Target, a response regulator from an unclassified Sphingomonas, possibly a single domain of it: MKPPVSANPAGWSATATGAPRAVIVEPEDSVRRSLQLMLQGLRFAVRSFGGVALANAYARDAHVLLLAEGVFDIGGRALLSVLRESQWQGRAILVAGSPRTALAESADSAGFAAVLAKPVGRLDLLSALAKRF

Starting binder, a nanobody numbered sequentially along its chain: EVQLVESGGGVVQPGGSLRLSCAASGSIKNIYASAWYRQAPGKQRELVALIFSDGVIISADSVKGRFTISRVNAKDTVYLQMNSLRPEDTALYYCYMAEKIGRSYSKYWGQGTLVTVSS

Folding the sequences together gives this model.
Amino acid sequence: MKPPVSANPAGWSATATGAPRAVIVEPEDSVRRSLQLMLQGLRFAVRSFGGVALANAYARDAHVLLLAEGVFDIGGRALLSVLRESQWQGRAILVAGSPRTALAESADSAGFAAVLAKPVGRLDLLSALAKRF
Amino acid sequence: EVQLVESGGGVVQPGGSLRLSCAASGSIKNIYASAWYRQAPGKQRELVALIFSDGVIISADSVKGRFTISRVNAKDTVYLQMNSLRPEDTALYYCYMAEKIGRSYSKYWGQGTLVTVSS
């Protein structure tokens, strides 16, 4: 029997090997694919989603959560809030739609460890991950 | 313009129950998510529960097992059933809805309904 989408750690088949786990929630297909490839190149086990609903099942077991600004007010804030309440130890990174948005103060109120502005480069991603990885 | 109107708040003793309702004043064609948030005096607004259009629910740990969010498919209405209420549940409760319009979203907030839990 397959567990519900929101509660299946076994859906992380690659995570059985001990690789760090990343979840990406990004509606824009090209950005989502690019982020996934960059993280996989850094040896993360990656799950990527266009919206928060499907990501909810995987986020508690993630070491890194990349949330697009575009989903923050449509479930992303809710997801991060419940992760913090559950004492989730992972790192949340905001993927902002513009450099001007990346300078906004929304990250401090929502508990993001870093903000990345689109277009996201490899060096920017490495910098955002450096504090814990 | 669409407005969200909450109802069902009031004063209740600890251990009591309330049911909050939220209805849209206009038509929302493609609701992506509906939620209840709350804000106690001197505190930041926090999530209580959120329900996506496909039925996936995210709830704050502090209310799991006591509060249930639901919606009626044919209506632009979301409910919050609140059982086993505690004094720390005292807050202004806000309804929230996100409507998907093409590739973007319209976001709506209600004005709030007050819930007071006191002996």
């Amino acid at each position: 029997m397959k567990p519900p989408v929101s509660a299946n750690p076994a859906g992380w088949s690659a995570t059985a090997t001990g690789a760090p786990r990343a979840v990406i929630v990004e509606p824009e297909d090209s950005v989502r694919r690019s982020l996934q490839l960059m993280l996989q190149g850094l040896r993360f086990a990656v799950r990527s989603f266009g919206g928060v609903a499907l990501a909810n099942a995987y986020a508690r077991d993630a070491h890194v959560l990349l949330l697009a600004e575009g989903v923050f007010d449509i479930g992303g804030r809710a997801l991060l809030s419940v992760l913090r309440e559950s004492q989730w130890q992972g790192r949340a990174i905001l993927v902002a739609g513009s450099p001007r948005t990346a300078l906004a103060e929304s990250a401090d109120s929502a508990g993001f460890a870093a903000v990345l502005a689109k277009p996201v480069g490899r060096l920017d991603l490495l910098s955002a991950l450096a504090k814990r990885f | 313009e669409v407005q969200l109107v909450e109802s069902g708040g009031g004063v209740v003793q600890p251990g009591g129950s309330l049911r909050l309702s939220c209805a849209a004043s206009g038509s929302i064609k493609n609701i992506y998510a509906s939620a209840w948030y709350r804000q106690a005096p001197g505190k930041q607004r926090e999530l209580v529960a959120l329900i996506f259009s496909d039925g996936v629910i995210i709830s704050a740990d502090s209310v799991k097992g006591r509060f249930t969010i639901s919606r009626v498919n044919a209506k632009d209405t979301v409910y919050l059933q609140m059982n086993s209420l505690r004094p720390e549940d005292t807050a202004l409760y806000y309804c929230y809805m996100a409507e998907k319009i093409g590739r973007s979203y319209s976001k709506y907030w209600g004005q709030g309904t007050l819930v007071t839990v006191s002996s």

The site was largely helical, running from the target's Val52 and Ala53 past Ala78, Leu79 and Val82 to Glu85, with a loop supplying Asp73, Ile74 and Gly75. The binder's CDR2 and nearby framework lay against the helices, while CDR1 and CDR3 met the loop. All structures and binding effects were computed, and none was measured. Each variant was compared with the reference, the best design so far, initially the starting binder.

The first edit was Phe52 to Trp, at a CDR2 ring that rested on the target's Val52, Ala53 and Gly75. It rendered the binder less sticky in the prediction. No reliable pose emerged, perhaps because this surface suited the size and shape of a plain phenyl ring.

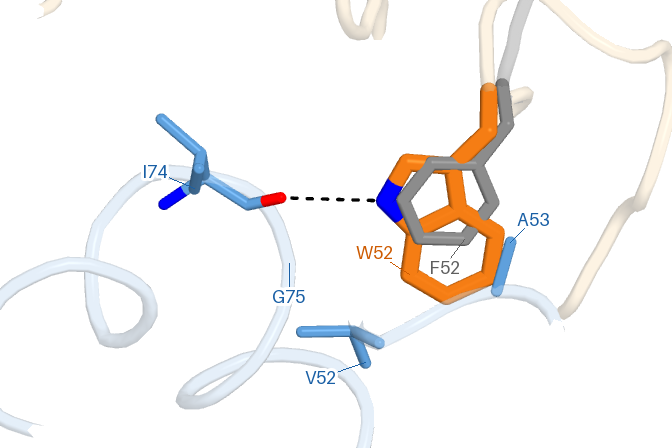
Phe52 to Trp near the target's Val52, Ala53 and Gly75, with the old side chain gray, the new one orange and target residues blue. Only one of the repeated predictions is pictured each time, with dashes for its possible hydrogen bonds; the text goes by what most predictions agree on, which may be fewer bonds.

Phe52 to Tyr came with two CDR3 edits, Ile101 to Tyr and Tyr105 to Phe. Ile101 had no lasting partner, whereas Tyr105 lay against the target's Ile74. The variant was predicted to be a weaker binder. Its placement was uncertain, and either an added or a lost hydroxyl could have contributed.

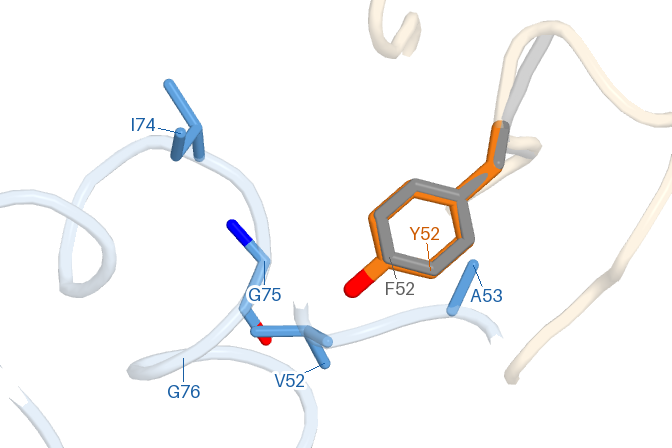
Phe52 to Tyr, overlaid on the reference pose, near the target's Val52, Ala53 and Gly75.

Val56 to Glu and Ser59 to Asn, both in CDR2, accompanied Tyr105 to Phe. The old residues respectively touched the target's Ala53, grazed Val82 and leaned on Ile74. Computed binding dropped. The pose was unresolved; a carboxylate beside a methyl group was one possible cost.

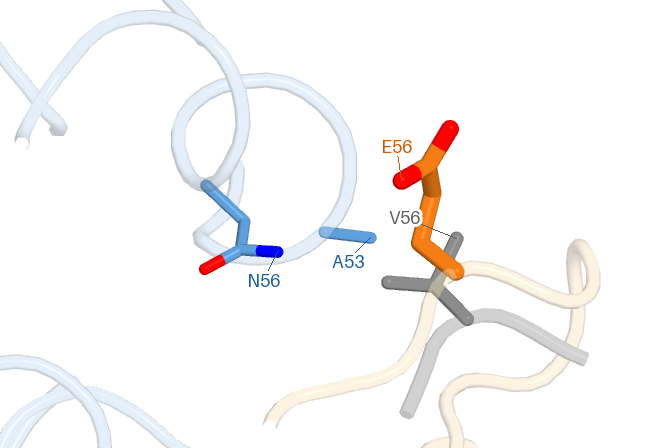
Val56 to Glu near the target's Ala53 and Asn56.

Asp54 to Asn replaced a CDR2 acid that only brushed the target's Ala53. Predicted binding was better than that of the reference, and the edit was kept. The amide lightly touched the target's Ala53 and Leu54, a difference too small to explain the gain.

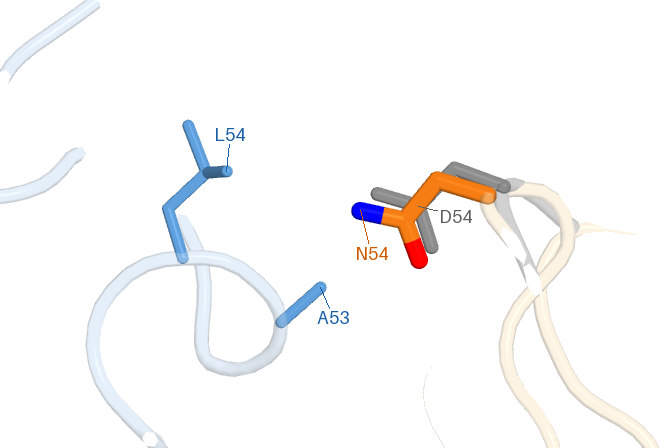
Asp54 to Asn near the target's Ala53 and Leu54.

Tyr105 to His altered the ring beside the target's Ile74. The modelled interaction weakened sharply. No dependable pose remained, suggesting that the smaller, more polar ring served poorly among these particular binder neighbours.

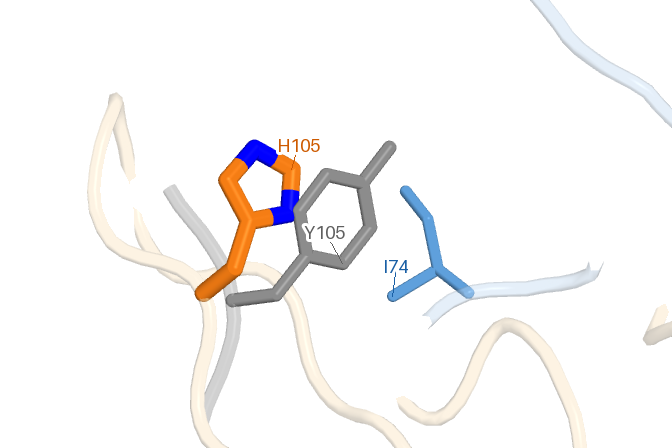
Tyr105 to His, overlaid on the reference pose, near the target's Ile74.

Tyr105 to His was then paired with Ser104 to Gly, at an adjacent residue with no persistent target contact. The prediction was for much looser binding than the reference. The pose was again uncertain, so any flexibility added by glycine had not compensated.

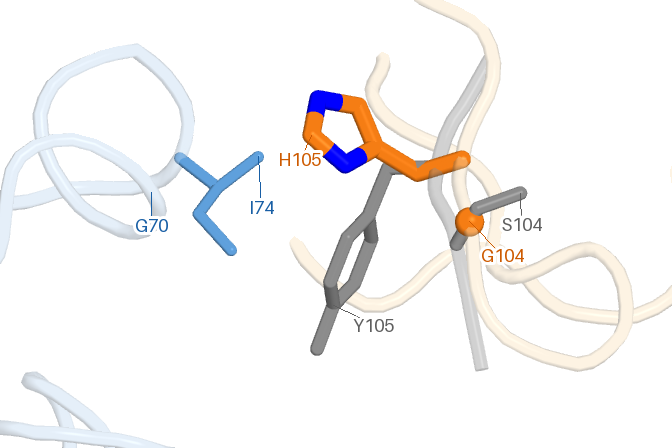
Tyr105 to His and Ser104 to Gly, overlaid on the reference pose, near the target's Gly70 and Ile74.

Ser59 to Phe, Tyr96 to Asn and Tyr105 to Trp came together. Ser59 and Tyr105 bordered the target's Val82 and Ile74, and Tyr96 in CDR3 hydrogen-bonded to the backbone of its Asp73. The edits left the binder far less sticky in the model. It could not be placed reliably, and the shorter Asn may have fallen short of that backbone.

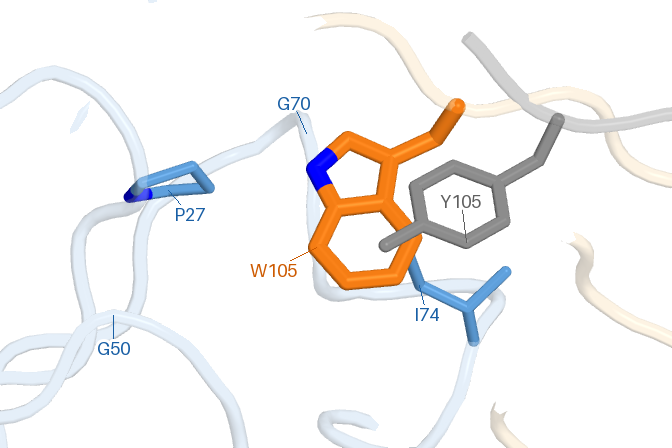
Tyr105 to Trp near the target's Pro27, Gly70 and Ile74.

Tyr32 to Phe, Ser59 to Ala and Tyr96 to Lys followed. Tyr32 in CDR1 lay on the target's Ile74, while the other two met its Val82 and Asp73. The result was predicted to be a much weaker binder, with no settled pose. Every edit removed a hydroxyl, Tyr96's having the clearest role, but their effects were inseparable.

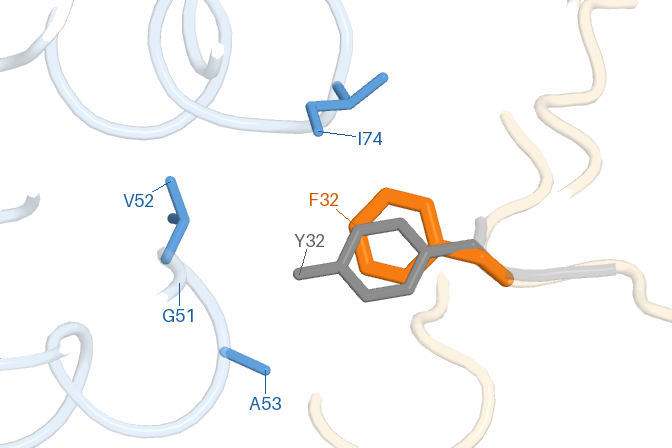
Tyr32 to Phe, overlaid on the reference pose, near the target's Val52, Ala53 and Ile74.

Ser59 to Tyr was tried alone, at the glancing contact with the target's Val82. Predicted binding fell. The ring still only skimmed Val82, so its bulk bought no packing, though the contacts did not explain the loss.

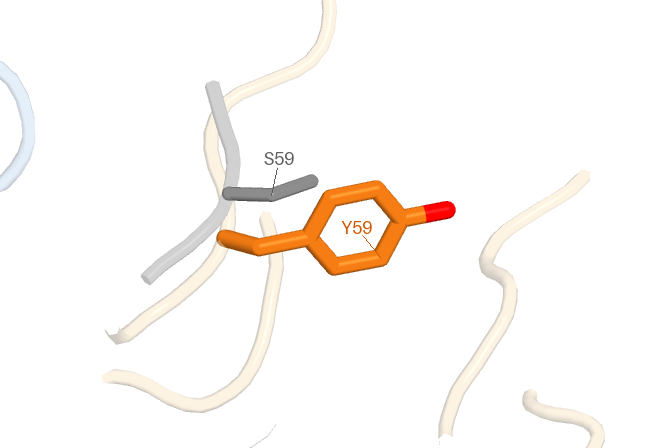
Ser59 to Tyr, with no target residue close enough to be drawn.

Tyr32 to Asp, Phe52 to Leu and Val56 to Ala changed residues lying respectively on the target's Ile74, its Val52 patch and, in this reference, its Asn56. Computed binding was far worse than the reference's. No clear pose was found, plausibly because nonpolar surface was lost at several places while a charge arrived beside Ile74.

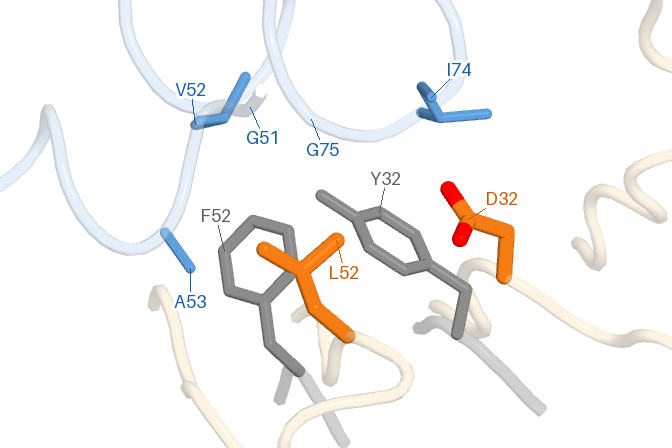
Phe52 to Leu and Tyr32 to Asp near the target's Val52, Ala53, Ile74 and Gly75.

Phe52 to Gln was combined with Ile58 to Trp. Phe52 covered the target's Val52 patch, and Ile58 in CDR2 nestled among its Asn56, Ala78, Leu79 and Val82. The predicted interaction weakened greatly. The binder had no assured position; Gln may have been too polar, Trp too bulky, or both.

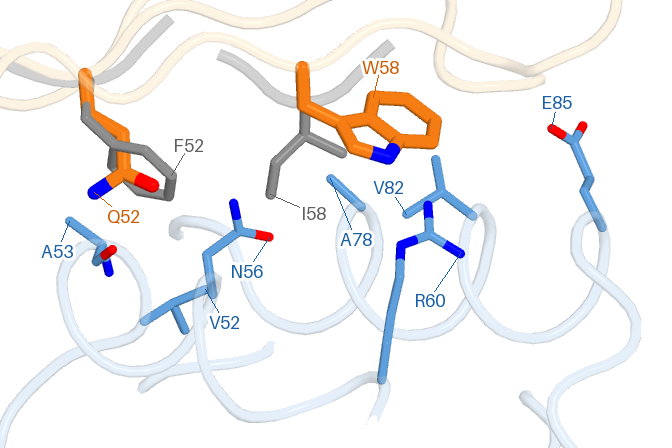
Ile58 to Trp and Phe52 to Gln, overlaid on the reference pose, near the target's Val52, Asn56, Ala78 and Val82.

Val56 to Tyr enlarged the side chain against the target's Asn56. The model indicated a much looser complex than the reference. With no trustworthy pose to inspect, the likeliest reading was that this spot suited valine's compact, branched shape.

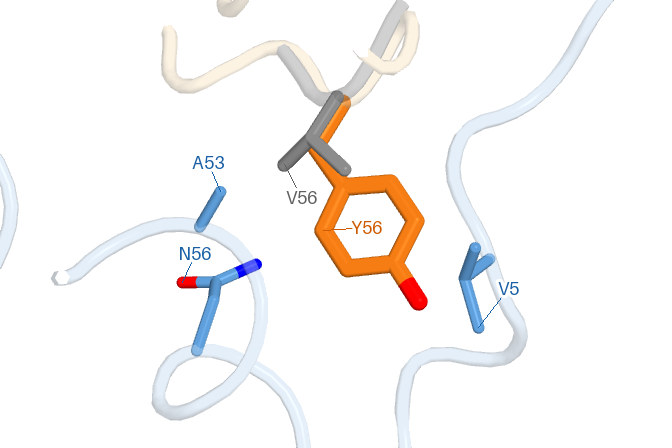
Val56 to Tyr near the target's Ala53 and Asn56.

Lys29 to Ser came with Asn54 to Glu. Lys29 in CDR1 had no regular partner, and Asn54 skimmed the target's Ala53 and Leu54. The pair made the binder stickier in the prediction, and both were carried forward. Ser29 stayed clear, while Glu54 settled against Ala53. Its longer side chain may have helped, although neither edit was isolated. The return of an acid argued against charge removal as the reason for the earlier gain.

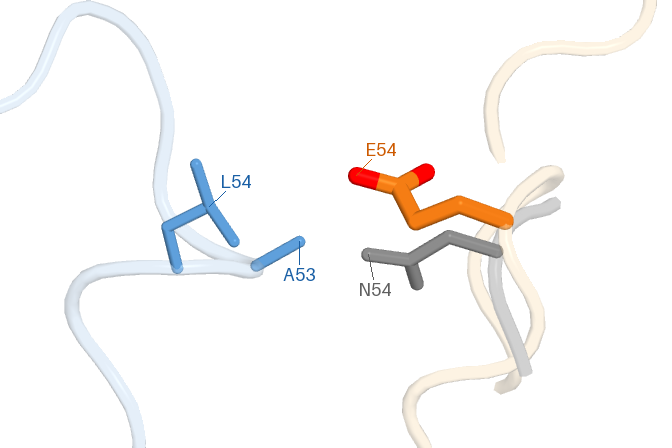
Asn54 to Glu near the target's Ala53 and Leu54.

Tyr32 to Phe and Ser59 to Tyr revisited the contacts with the target's Ile74 and Val82. The variant was computed to be a far weaker binder and lacked a firm pose. Tyr59 had already been costly alone, so the lost hydroxyl at position 32 could not be singled out.

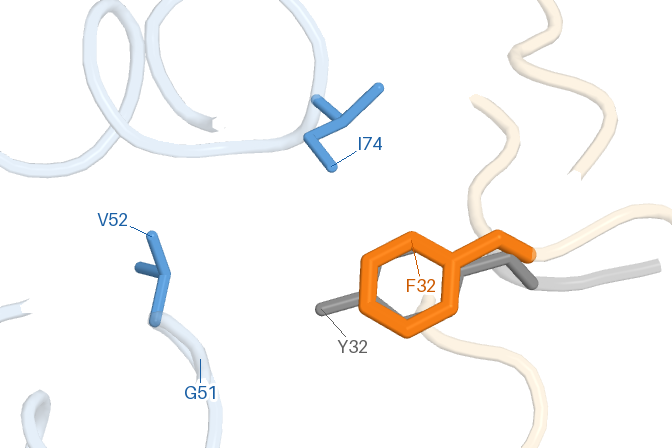
Tyr32 to Phe near the target's Gly51, Val52 and Ile74.

Tyr96 to Lys and Tyr105 to Met replaced the rings meeting the target's Asp73 backbone and Ile74. Predicted binding dropped steeply. The pose was indeterminate. Lysine can pair with aspartate, but a flexible amine may have been a poor substitute for a rigidly held hydroxyl.

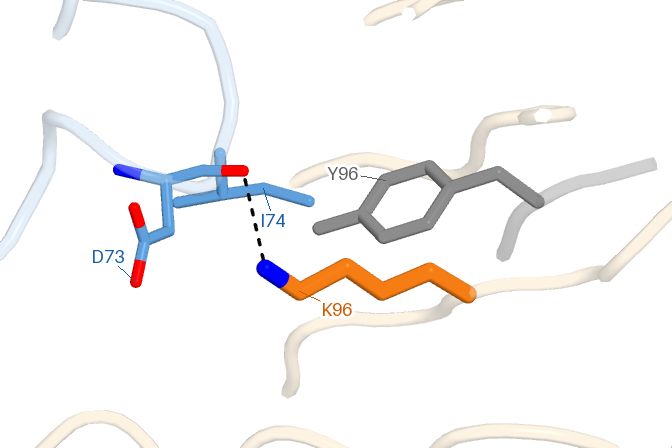
Tyr96 to Lys near the target's Asp73 and Ile74.

Tyr32 to Gln, Tyr105 to His and Ser106 to Arg changed both tyrosines on the target's Ile74 and a CDR3 residue without a stable contact. Modelled binding was better than the reference's, and all three were kept. Gln32 only grazed Ile74, His105 packed against it, and Arg106 found no steady partner. Elsewhere, the binder's Ala98 reached Ile74 and its Ser62 gained a backbone hydrogen bond with the target's Glu85. Smaller side chains may have let the binder reseat. Since His105 had been harmful earlier, its effect apparently depended on the other edits present.

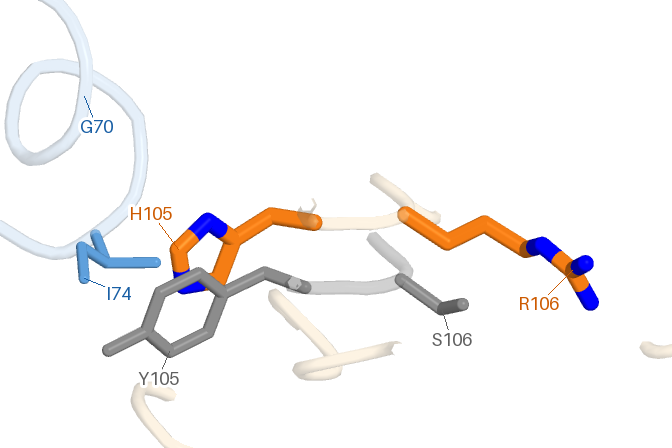
Tyr105 to His and Ser106 to Arg near the target's Gly70 and Ile74.

Gln32 to Ile and Phe52 to Tyr altered the light contact with the target's Ile74 and the ring on its Val52, Ala53 and Gly75. The prediction was for far looser binding than the reference. No convincing pose appeared, as with every replacement of Phe52, though Ile32 may have shared the cost.

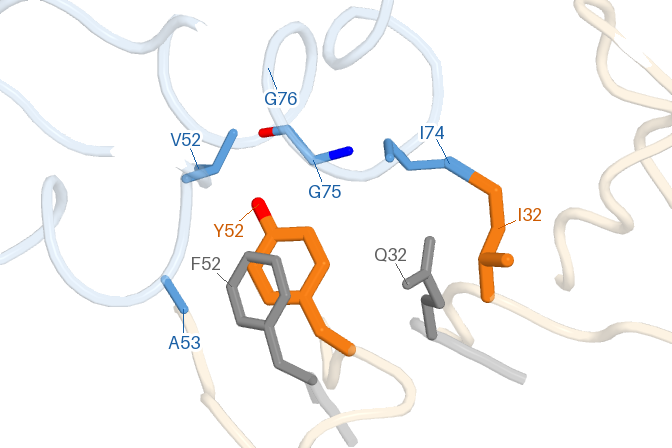
Phe52 to Tyr and Gln32 to Ile near the target's Val52, Ala53, Ile74 and Gly75.

The best design overall carried Lys29 to Ser, Tyr32 to Gln, Asp54 to Glu, Tyr105 to His and Ser106 to Arg. It was predicted to bind far better than the start, with moderate confidence in its interface.

Final binder: EVQLVESGGGVVQPGGSLRLSCAASGSISNIQASAWYRQAPGKQRELVALIFSEGVIISADSVKGRFTISRVNAKDTVYLQMNSLRPEDTALYYCYMAEKIGRSHRKYWGQGTLVTVSS

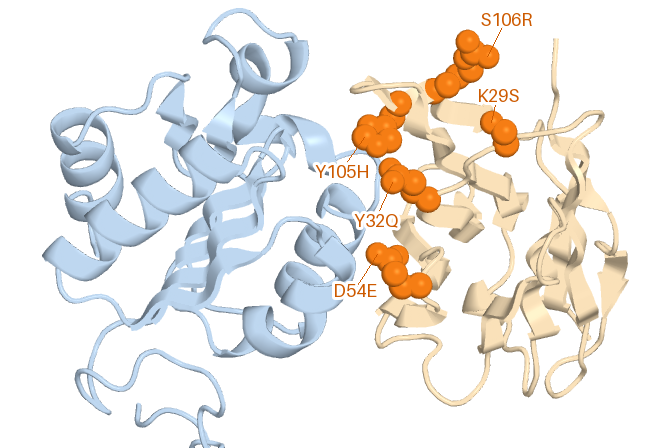
The final complex, target pale blue and binder pale orange, with side chains that differ from the start as orange spheres.

Against the target's helices, the predictions favored a close nonpolar fit: the binder's Phe52 on Val52, Ala53 and Gly75, its Val56 on Ala53, and its Ile58 among Asn56, Leu79 and Val82. The binder's Leu47 and Leu50, never varied, covered Ala78. At the target's loop, the favored design kept Tyr96's hydrogen bond and Lys107's salt bridge to Asp73, with Ala98 and His105 against Ile74. The binder's Asp61 and Ser62 made backbone hydrogen bonds with the target's Glu85, although like charges remained close there and between the binder's Lys64 and the target's Arg60.

The predictions disfavored aromatic bulk at binder positions 56 and 59, and every variant that replaced Phe52, Ile58 or Tyr96, though the last two were changed only alongside other edits. His105 was favored only in the design that also held Gln32 and Arg106. Position 54 accepted an amide or a longer acid, but Glu54 kept no firm contact in the final model, leaving the interface to the CDR2 core and the grip on the target's loop.